A phenylalanine flanked by an arginine and a tyrosine marks the binding site on this target, a DUF952 domain-containing protein from an Actinomycetota bacterium. All structures and outcomes here are computed predictions, not measurements.

Target sequence: MVEHGSDTILHCFTPEEWAQAEATGVISPPSLEAEGFVHCSTDAQIDGVLERFYADVDEVVVGEVDLHRLTYLAPDSEVRWEAPAHPDGSPNTTAEADQRFPHVYGPIPLAAVTTTRVR

Starting 84-residue minibinder: ESVFDRFRRRNPRLSPAWHRYVEVLEELHELREAGEASPEEDRILDGALDIMEKGPLTDPADSMRLQRLAARAMRALARRAAAR

In silico complex, binder last:
């Protein structure tokens, strides 16, 4: 079964990161160079992501990335659904509770973002 | 041993991008030692040192936060270079 209405993933920005994306037209955070991909999440995952990774940020911009637009605009920015890994790439201690997150292996054109909201 | 040397020693497999991040934060620390850091630069450095002194970088949340702090530091240093 194909769930067409679920073709959206989320990316979180600090206000400074959002301003940078607006100025450059692209989402290209430090993780793309350091880890090889852009971190994204689903609606079900977003509250946990905000709490764990953005607790020190007063206002987070959450952008909805339309996967159809992403594929059209940046076909080389592949989405992979992967378990979290430690910075050294060794997830062995996280064994069986395998929650997959959408990782985008390439920059995301800002034109692929359809909606933003502040959280 | 400096915090930065200890961090490199405790994280022996840092990528080239990570080495650049550590170098940027070290440059910011040099500005603080010279009495030249702005309040914002001091806040960036304080956050980064808090993470770097914990030990090996094993928590993904600390890793992402440190990456963000390093990116902020790069932007702050770039503004200095572009000052009129």
């Amino acid at each position: 079964m194909v769930e067409h209405g679920s073709d959206t993933i989320l990316h979180c920005f600090t206000p400074e990161e959002w301003a940078q994306a607006e100025a450059t037209g692209v989402i290209s955070p430090p993780s793309l160079e350091a880890e090889g991909f852009v971190h994204c999440s689903t609606d079900a995952q977003i509250d946990g992501v905000l709490e764990r990774f953005y607790a020190d940020v007063d206002e987070v911009v959450v952008g909805e990335v339309d996967l159809h637009r992403l594929t059209y605009l940046a076909p080389d920015s592949e989405v992979r659904w992967e378990a979290p890994a430690h910075p050294d790439g060794s997830p062995n201690t996280t064994a069986e509770a395998d929650q997959r997150f959408p990782h985008v292996y390439g920059p995301i054109p800002l034109a692929a973002v359809t909606t933003t909201r502040v959280r | 041993e400096s915090v930065f040397d200890r961090f490199r020693r405790r994280n022996p497999r840092l990528s080239p991008a990570w080495h650049r991040y550590v170098e940027v934060l070290e440059e910011l620390h040099e500005l603080r030692e010279a009495g030249e850091a702005s309040p914002e630069e001091d806040r960036i450095l304080d956050g980064a040192l808090d993470i770097m002194e914990k030990g090996p970088l094993t928590d993904p949340a600390d890793s992402m936060r440190l990456q963000r702090l390093a990116a902020r530091a790069m932007r702050a240093l770039a503004r200095r270079a572009a000052a009129r």

That phenylalanine, target Phe53, meets the binder's fourth helix, as do the target's acidic Glu16, Glu35 and Asp56. The binder's second helix lies against target Pro30, Glu33 and Ala34. Each trial modifies the baseline, meaning the best design so far, and only improvements are carried forward.

After p.Asp59Asn + p.Arg65Ile + p.Arg79Lys, the binder likely binds far more loosely. Binder Asp59 and Arg65 form salt bridges with target Arg52 and Asp56, respectively, while binder Arg79 has no steady partner. The variant cannot be placed reliably, plausibly because neutral side chains cannot sustain those bridges.

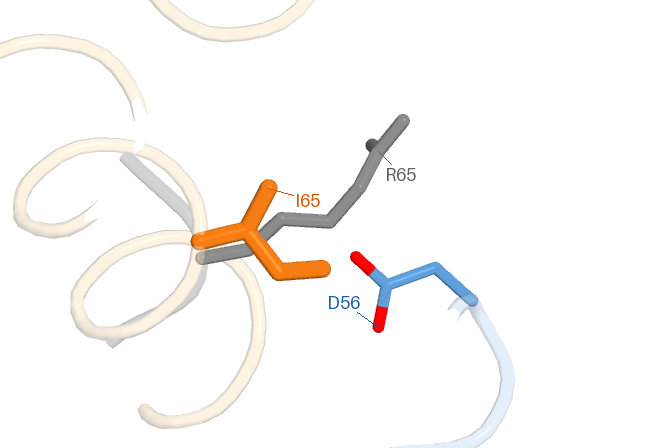
Binder p.Arg65Ile beside target Asp56, with the old side chain gray, the new one orange and the target blue. In every panel, a dashed line is a polar contact in that particular model; the text follows the consensus of the predictions, so the two can differ.

The binder with p.Arg68Ile should bind much less avidly than the baseline. From helix 4, Arg68 hydrogen-bonds to the target's Phe53 backbone, rests against Tyr54 and pairs with Asp56. Isoleucine lacks the reach and the charged tip, which may explain why no dependable binding arrangement emerges.

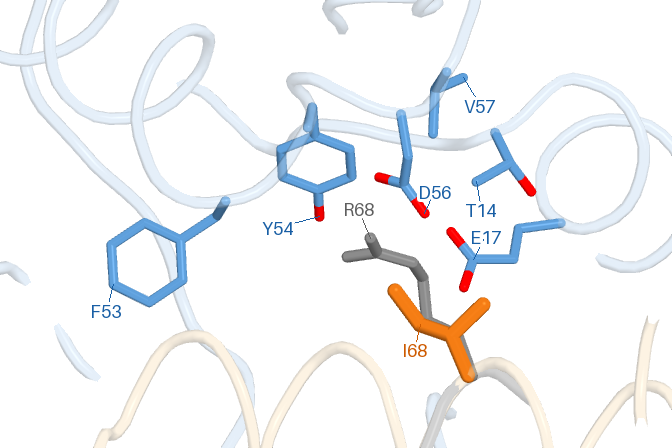
Binder p.Arg68Ile, overlaid on the earlier pose, near target Phe53, Tyr54 and Asp56.

When you put p.Arg68Trp into the binder, predicted affinity falls. The binder sits differently, with tryptophan against target His39, Val49, Phe53 and Phe101. Aromatic packing apparently does not repay the loss of arginine's hydrogen bond and salt bridge.

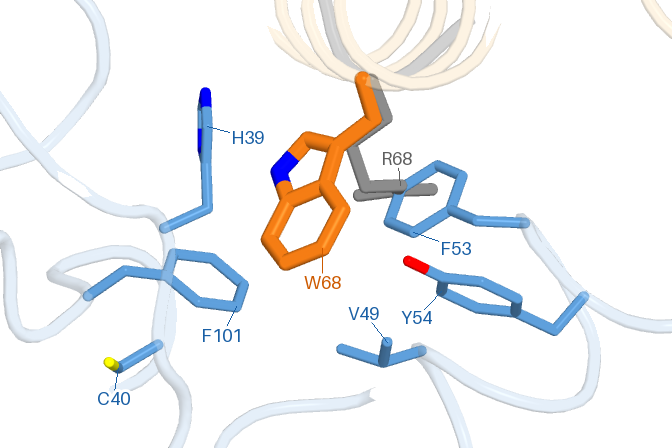
Binder p.Arg68Trp near target His39, Val49, Phe53 and Phe101, with the old binder overlaid on the new pose.

According to the structural model, p.Thr58Ala + p.Ala61Arg + p.Arg65Lys sharply decreases binding. In the baseline, the binder's Thr58 backbone hydrogen-bonds to target His86, Ala61 nestles against target Arg52 and Phe53, and Arg65 pairs with target Asp56. The variant's placement is uncertain. A bulky cation beside Arg52 could be repelled, but no substitution is isolated.

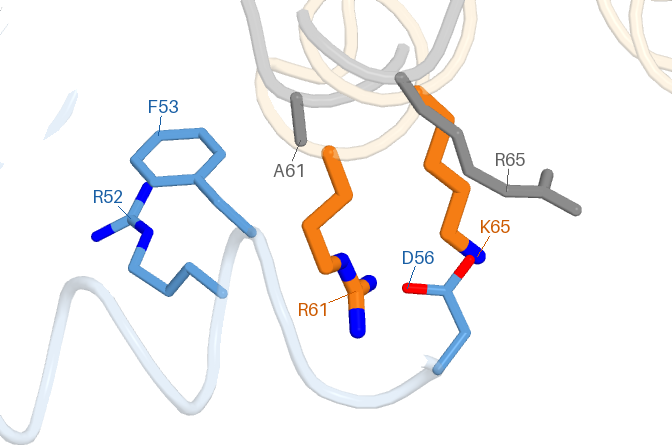
Binder p.Ala61Arg + p.Arg65Lys with target Arg52, Phe53 and Asp56.

What p.Gln67Val + p.Arg75Ile + p.Arg79Met does, basically, is greatly reduce predicted binding. Binder Gln67 hydrogen-bonds to target Glu35 and the Ser31 backbone, and binder Arg75 pairs with target Glu16. Hydrophobic replacements cannot supply these polar links, which may be why no convincing complex results.

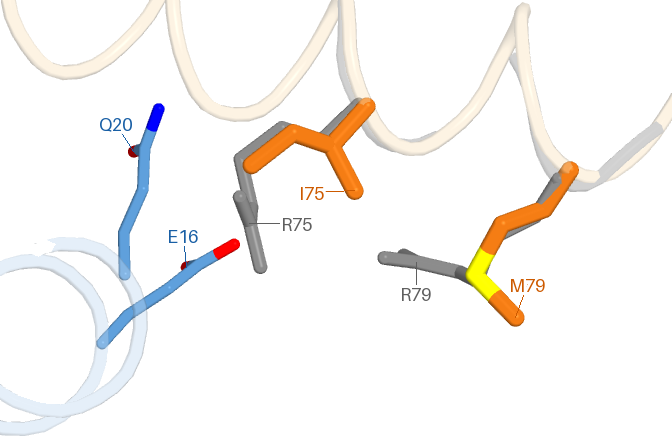
Binder p.Arg75Ile + p.Arg79Met, overlaid on the earlier pose, near target Glu16 and Gln20.

After p.Leu57Trp + p.Ser63Val + p.Met64Asn, the binder likely binds much more loosely. Binder Leu57 grazes target Pro87, Ser63 rests on that same proline, and Met64 reaches target His39, Phe53 and Tyr54. Added bulk or shortened reach could be responsible, but the new contacts cannot be trusted.

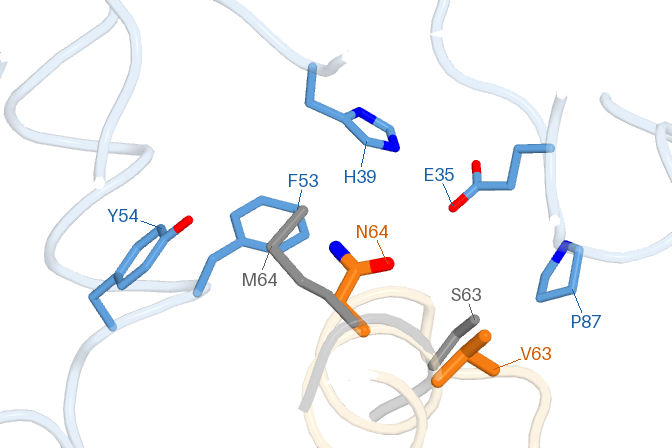
Binder p.Ser63Val + p.Met64Asn, overlaid on the earlier pose, near target His39, Phe53, Tyr54 and Pro87.

The binder with p.Tyr21Phe should bind more avidly than the baseline. This helix 2 ring trades a hydrogen bond to the target's Pro30 backbone for packing against that proline, and keeps touching target Ala34, although binder Ala17 no longer does. The nonpolar patch seems to suit a ring without a hydroxyl. This design becomes the baseline.

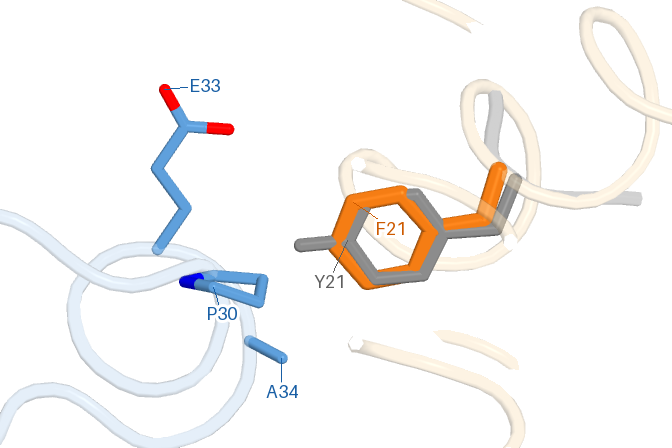
Binder p.Tyr21Phe with target Pro30, Glu33 and Ala34.

When you introduce p.Glu40Asn + p.Arg72Ile, expected affinity falls. Binder position 40, in helix 3, has no steady contact either way. Binder Arg72 pairs with target Glu16, whereas isoleucine merely touches it. The lost charge may outweigh gains elsewhere, including a bridge from binder Arg13 to target Asp88.

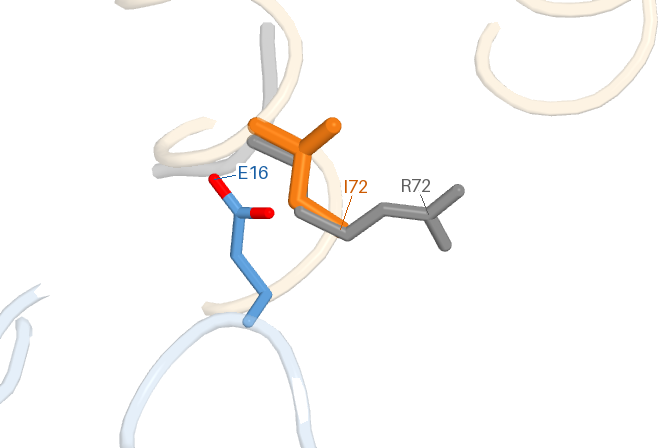
Binder p.Arg72Ile beside target Glu16.

In the model, p.Arg68Glu + p.Arg75Pro + p.Arg79Met decreases binding steeply. The arginines that pair with target Asp56 and Glu16 disappear, and no credible placement remains. Glutamate probably repels Asp56, and proline may distort helix 4.

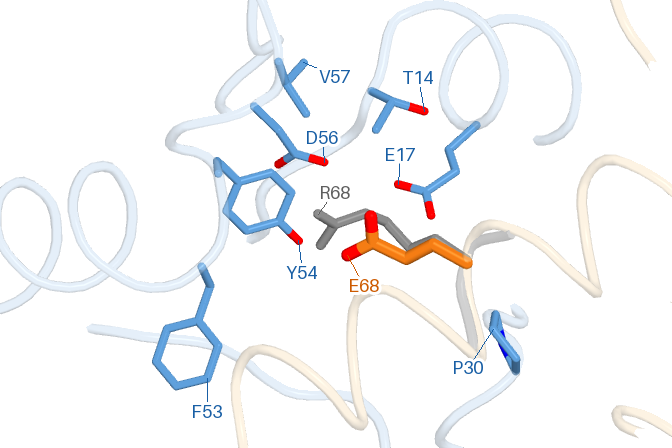
Binder p.Arg68Glu, overlaid on the earlier pose, near target Glu17, Phe53, Tyr54 and Asp56.

What p.Pro60Met + p.Met64Gln + p.Ala71Gly does is boost predicted binding. In helix 4, position 60 keeps target Phe53 and exchanges Pro87 for Pro84 and Ala85. Binder Gln64 retains target His39 and Phe53 but loses Tyr54, while position 71 still only brushes target Pro30. Flexible methionine may fit the nonpolar surface better, though its share cannot be separated. All three substitutions enter the baseline.

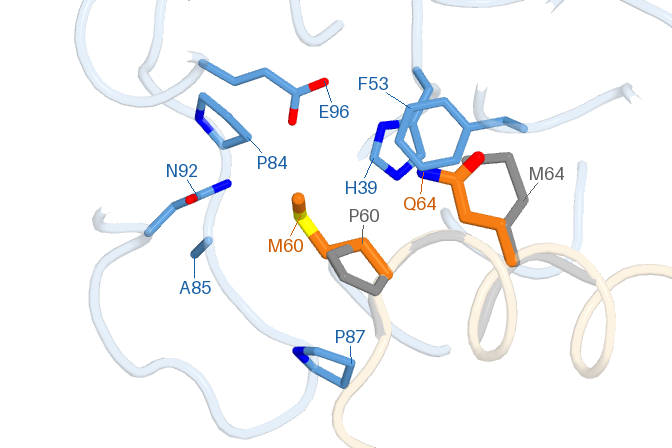
Binder p.Pro60Met + p.Met64Gln with target His39, Phe53, Pro84, Ala85 and Pro87.

After p.Ala17Tyr + p.Phe21Trp + p.Gly71Leu, binding is likely far looser. Binder Ala17 sits against target Glu33 and Ala34, Phe21 against target Pro30 and Ala34, and Gly71 skims that proline. Every replacement is larger, so crowding may explain why the binder finds no clear seat.

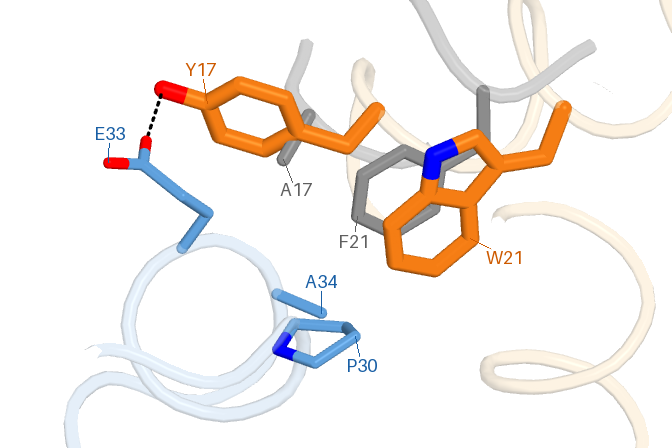
Binder p.Ala17Tyr + p.Phe21Trp with target Pro30, Glu33 and Ala34.

The binder with p.Leu57Phe + p.Gln64Glu should bind far less avidly than the baseline. Binder Leu57 only skims target Pro87, while Gln64 lies against target His39 and Phe53. Burying a negative charge there could be costly, but the new geometry is uncertain and the loop substitution may contribute.

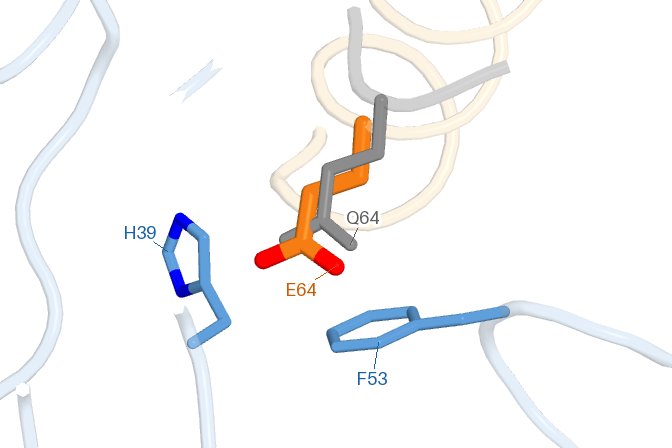
Binder p.Gln64Glu with target His39 and Phe53.

When you put p.Arg65Leu into the binder, predicted affinity falls sharply. Arginine lies against target Asp56 and forms a salt bridge with it, whereas leucine hardly reaches it. This lone substitution suggests that the charge pair matters greatly.

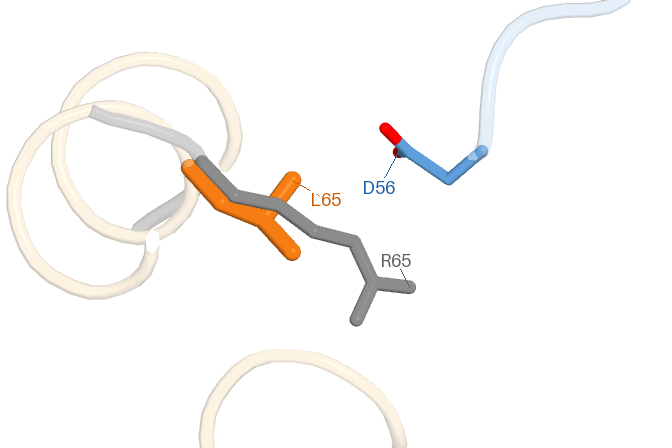
Binder p.Arg65Leu beside target Asp56.

According to the structural model, p.His19Arg + p.Leu25Phe increases binding. Neither helix 2 position steadily touches the target before or after, so direct contacts do not explain the gain. Elsewhere, binder Leu14 and Leu57 settle against target Pro87, binder Ser15 hydrogen-bonds to the target's Ala34 backbone, and binder Arg20 loses its bridge to target Glu33. The binder may have shifted subtly. Both substitutions join the baseline.

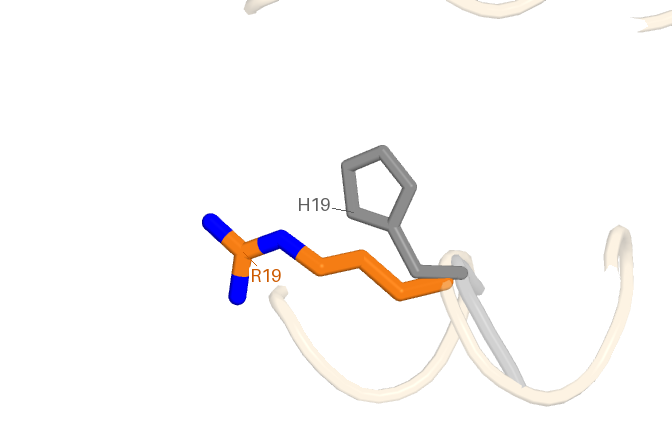
Binder p.His19Arg, with no target residue near enough to draw.

The predicted effect of p.Arg13Gln + p.Met60Asn + p.Arg75Tyr is to reduce binding greatly. Binder loop position 13 loses its bridge to target Asp88, and position 75 its bridge to target Glu16. Binder Asn60 touches target Phe53 and Pro87 and hydrogen-bonds to the Ala85 backbone, but leaves Pro84. The new bond apparently cannot offset the combined losses.

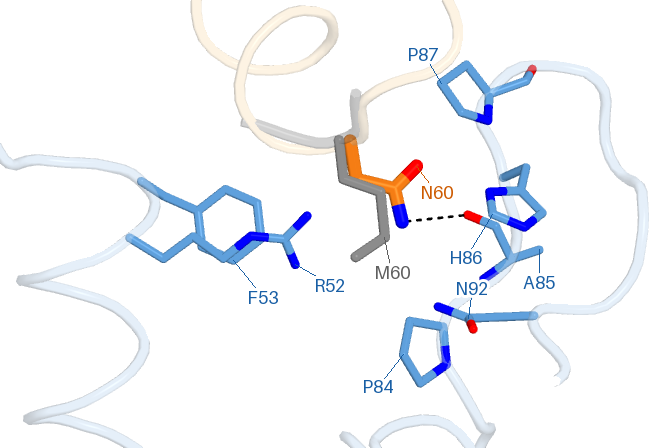
Binder p.Met60Asn with target Phe53, Pro84, Ala85 and Pro87.

After p.Leu14Ile + p.Ala61Ile + p.Arg68Lys, the binder likely binds far more loosely. With no reliable complex to inspect, only the old contacts offer clues. Isoleucine may fit poorly where binder Leu14 meets target Pro87 and Asp88, or where Ala61 meets target Arg52 and Phe53. Lysine keeps the charge but lacks arginine's broad hydrogen-bonding tip.

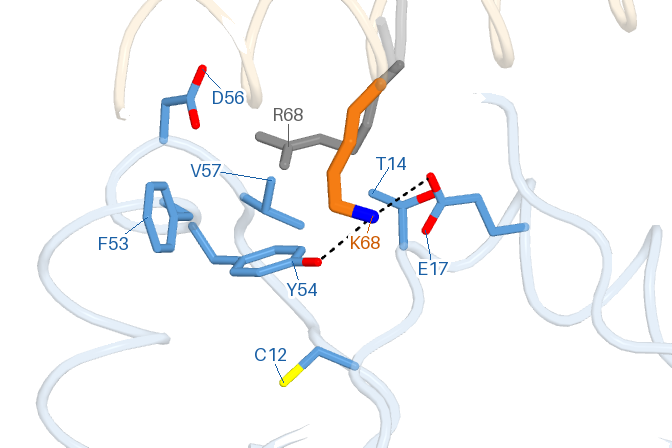
Binder p.Arg68Lys with target Glu17, Phe53, Tyr54 and Asp56.

The binder with p.Arg75Tyr alone should bind much less avidly than the baseline. Tyrosine still touches target Gln20 but gives up Glu16. The binder's loop contacts with target Pro87 and Ala34 also vanish, although binder Arg20 regains target Glu33. The earlier trial containing this substitution shows the same shifts, suggesting that Arg75 helps position the whole binder.

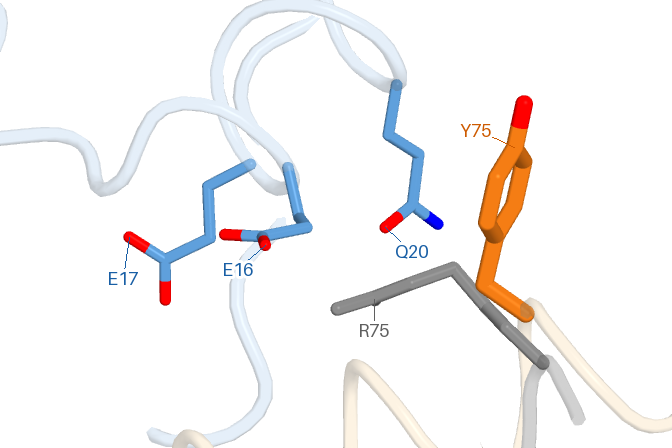
Binder p.Arg75Tyr with target Glu16, Glu17 and Gln20.

The best design overall carries p.His19Arg + p.Tyr21Phe + p.Leu25Phe + p.Pro60Met + p.Met64Gln + p.Ala71Gly and is predicted to bind far better than the start.

Final sequence: ESVFDRFRRRNPRLSPAWRRFVEVFEELHELREAGEASPEEDRILDGALDIMEKGPLTDMADSQRLQRLAGRAMRALARRAAAR

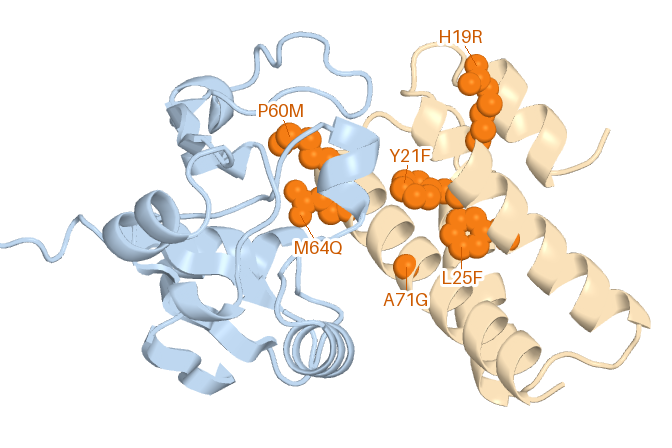
The final complex, with the target pale blue, the binder pale orange and side chains that differ from the start as orange spheres.

Against this target, the predictions favor arginines along binder helix 4: Arg65 and Arg68 facing target Asp56, and Arg75 facing target Glu16. Single substitutions support each of these. Binder Arg72 and the polar links from Arg13, Asp59 and Gln67 also look worth keeping, on evidence from combined substitutions only.

For packing, the predictions favor phenylalanine at binder position 21, against target Pro30 and Ala34. They also favor binder Met60 and neutral Gln64 around target Phe53, as a set with Gly71, and the binder pair Arg19 and Phe25, which seems to act indirectly. They argue against replacing the interface arginines with uncharged or acidic residues and, more tentatively, against a negative charge at binder position 64 or bulk at positions 17, 61 and 71.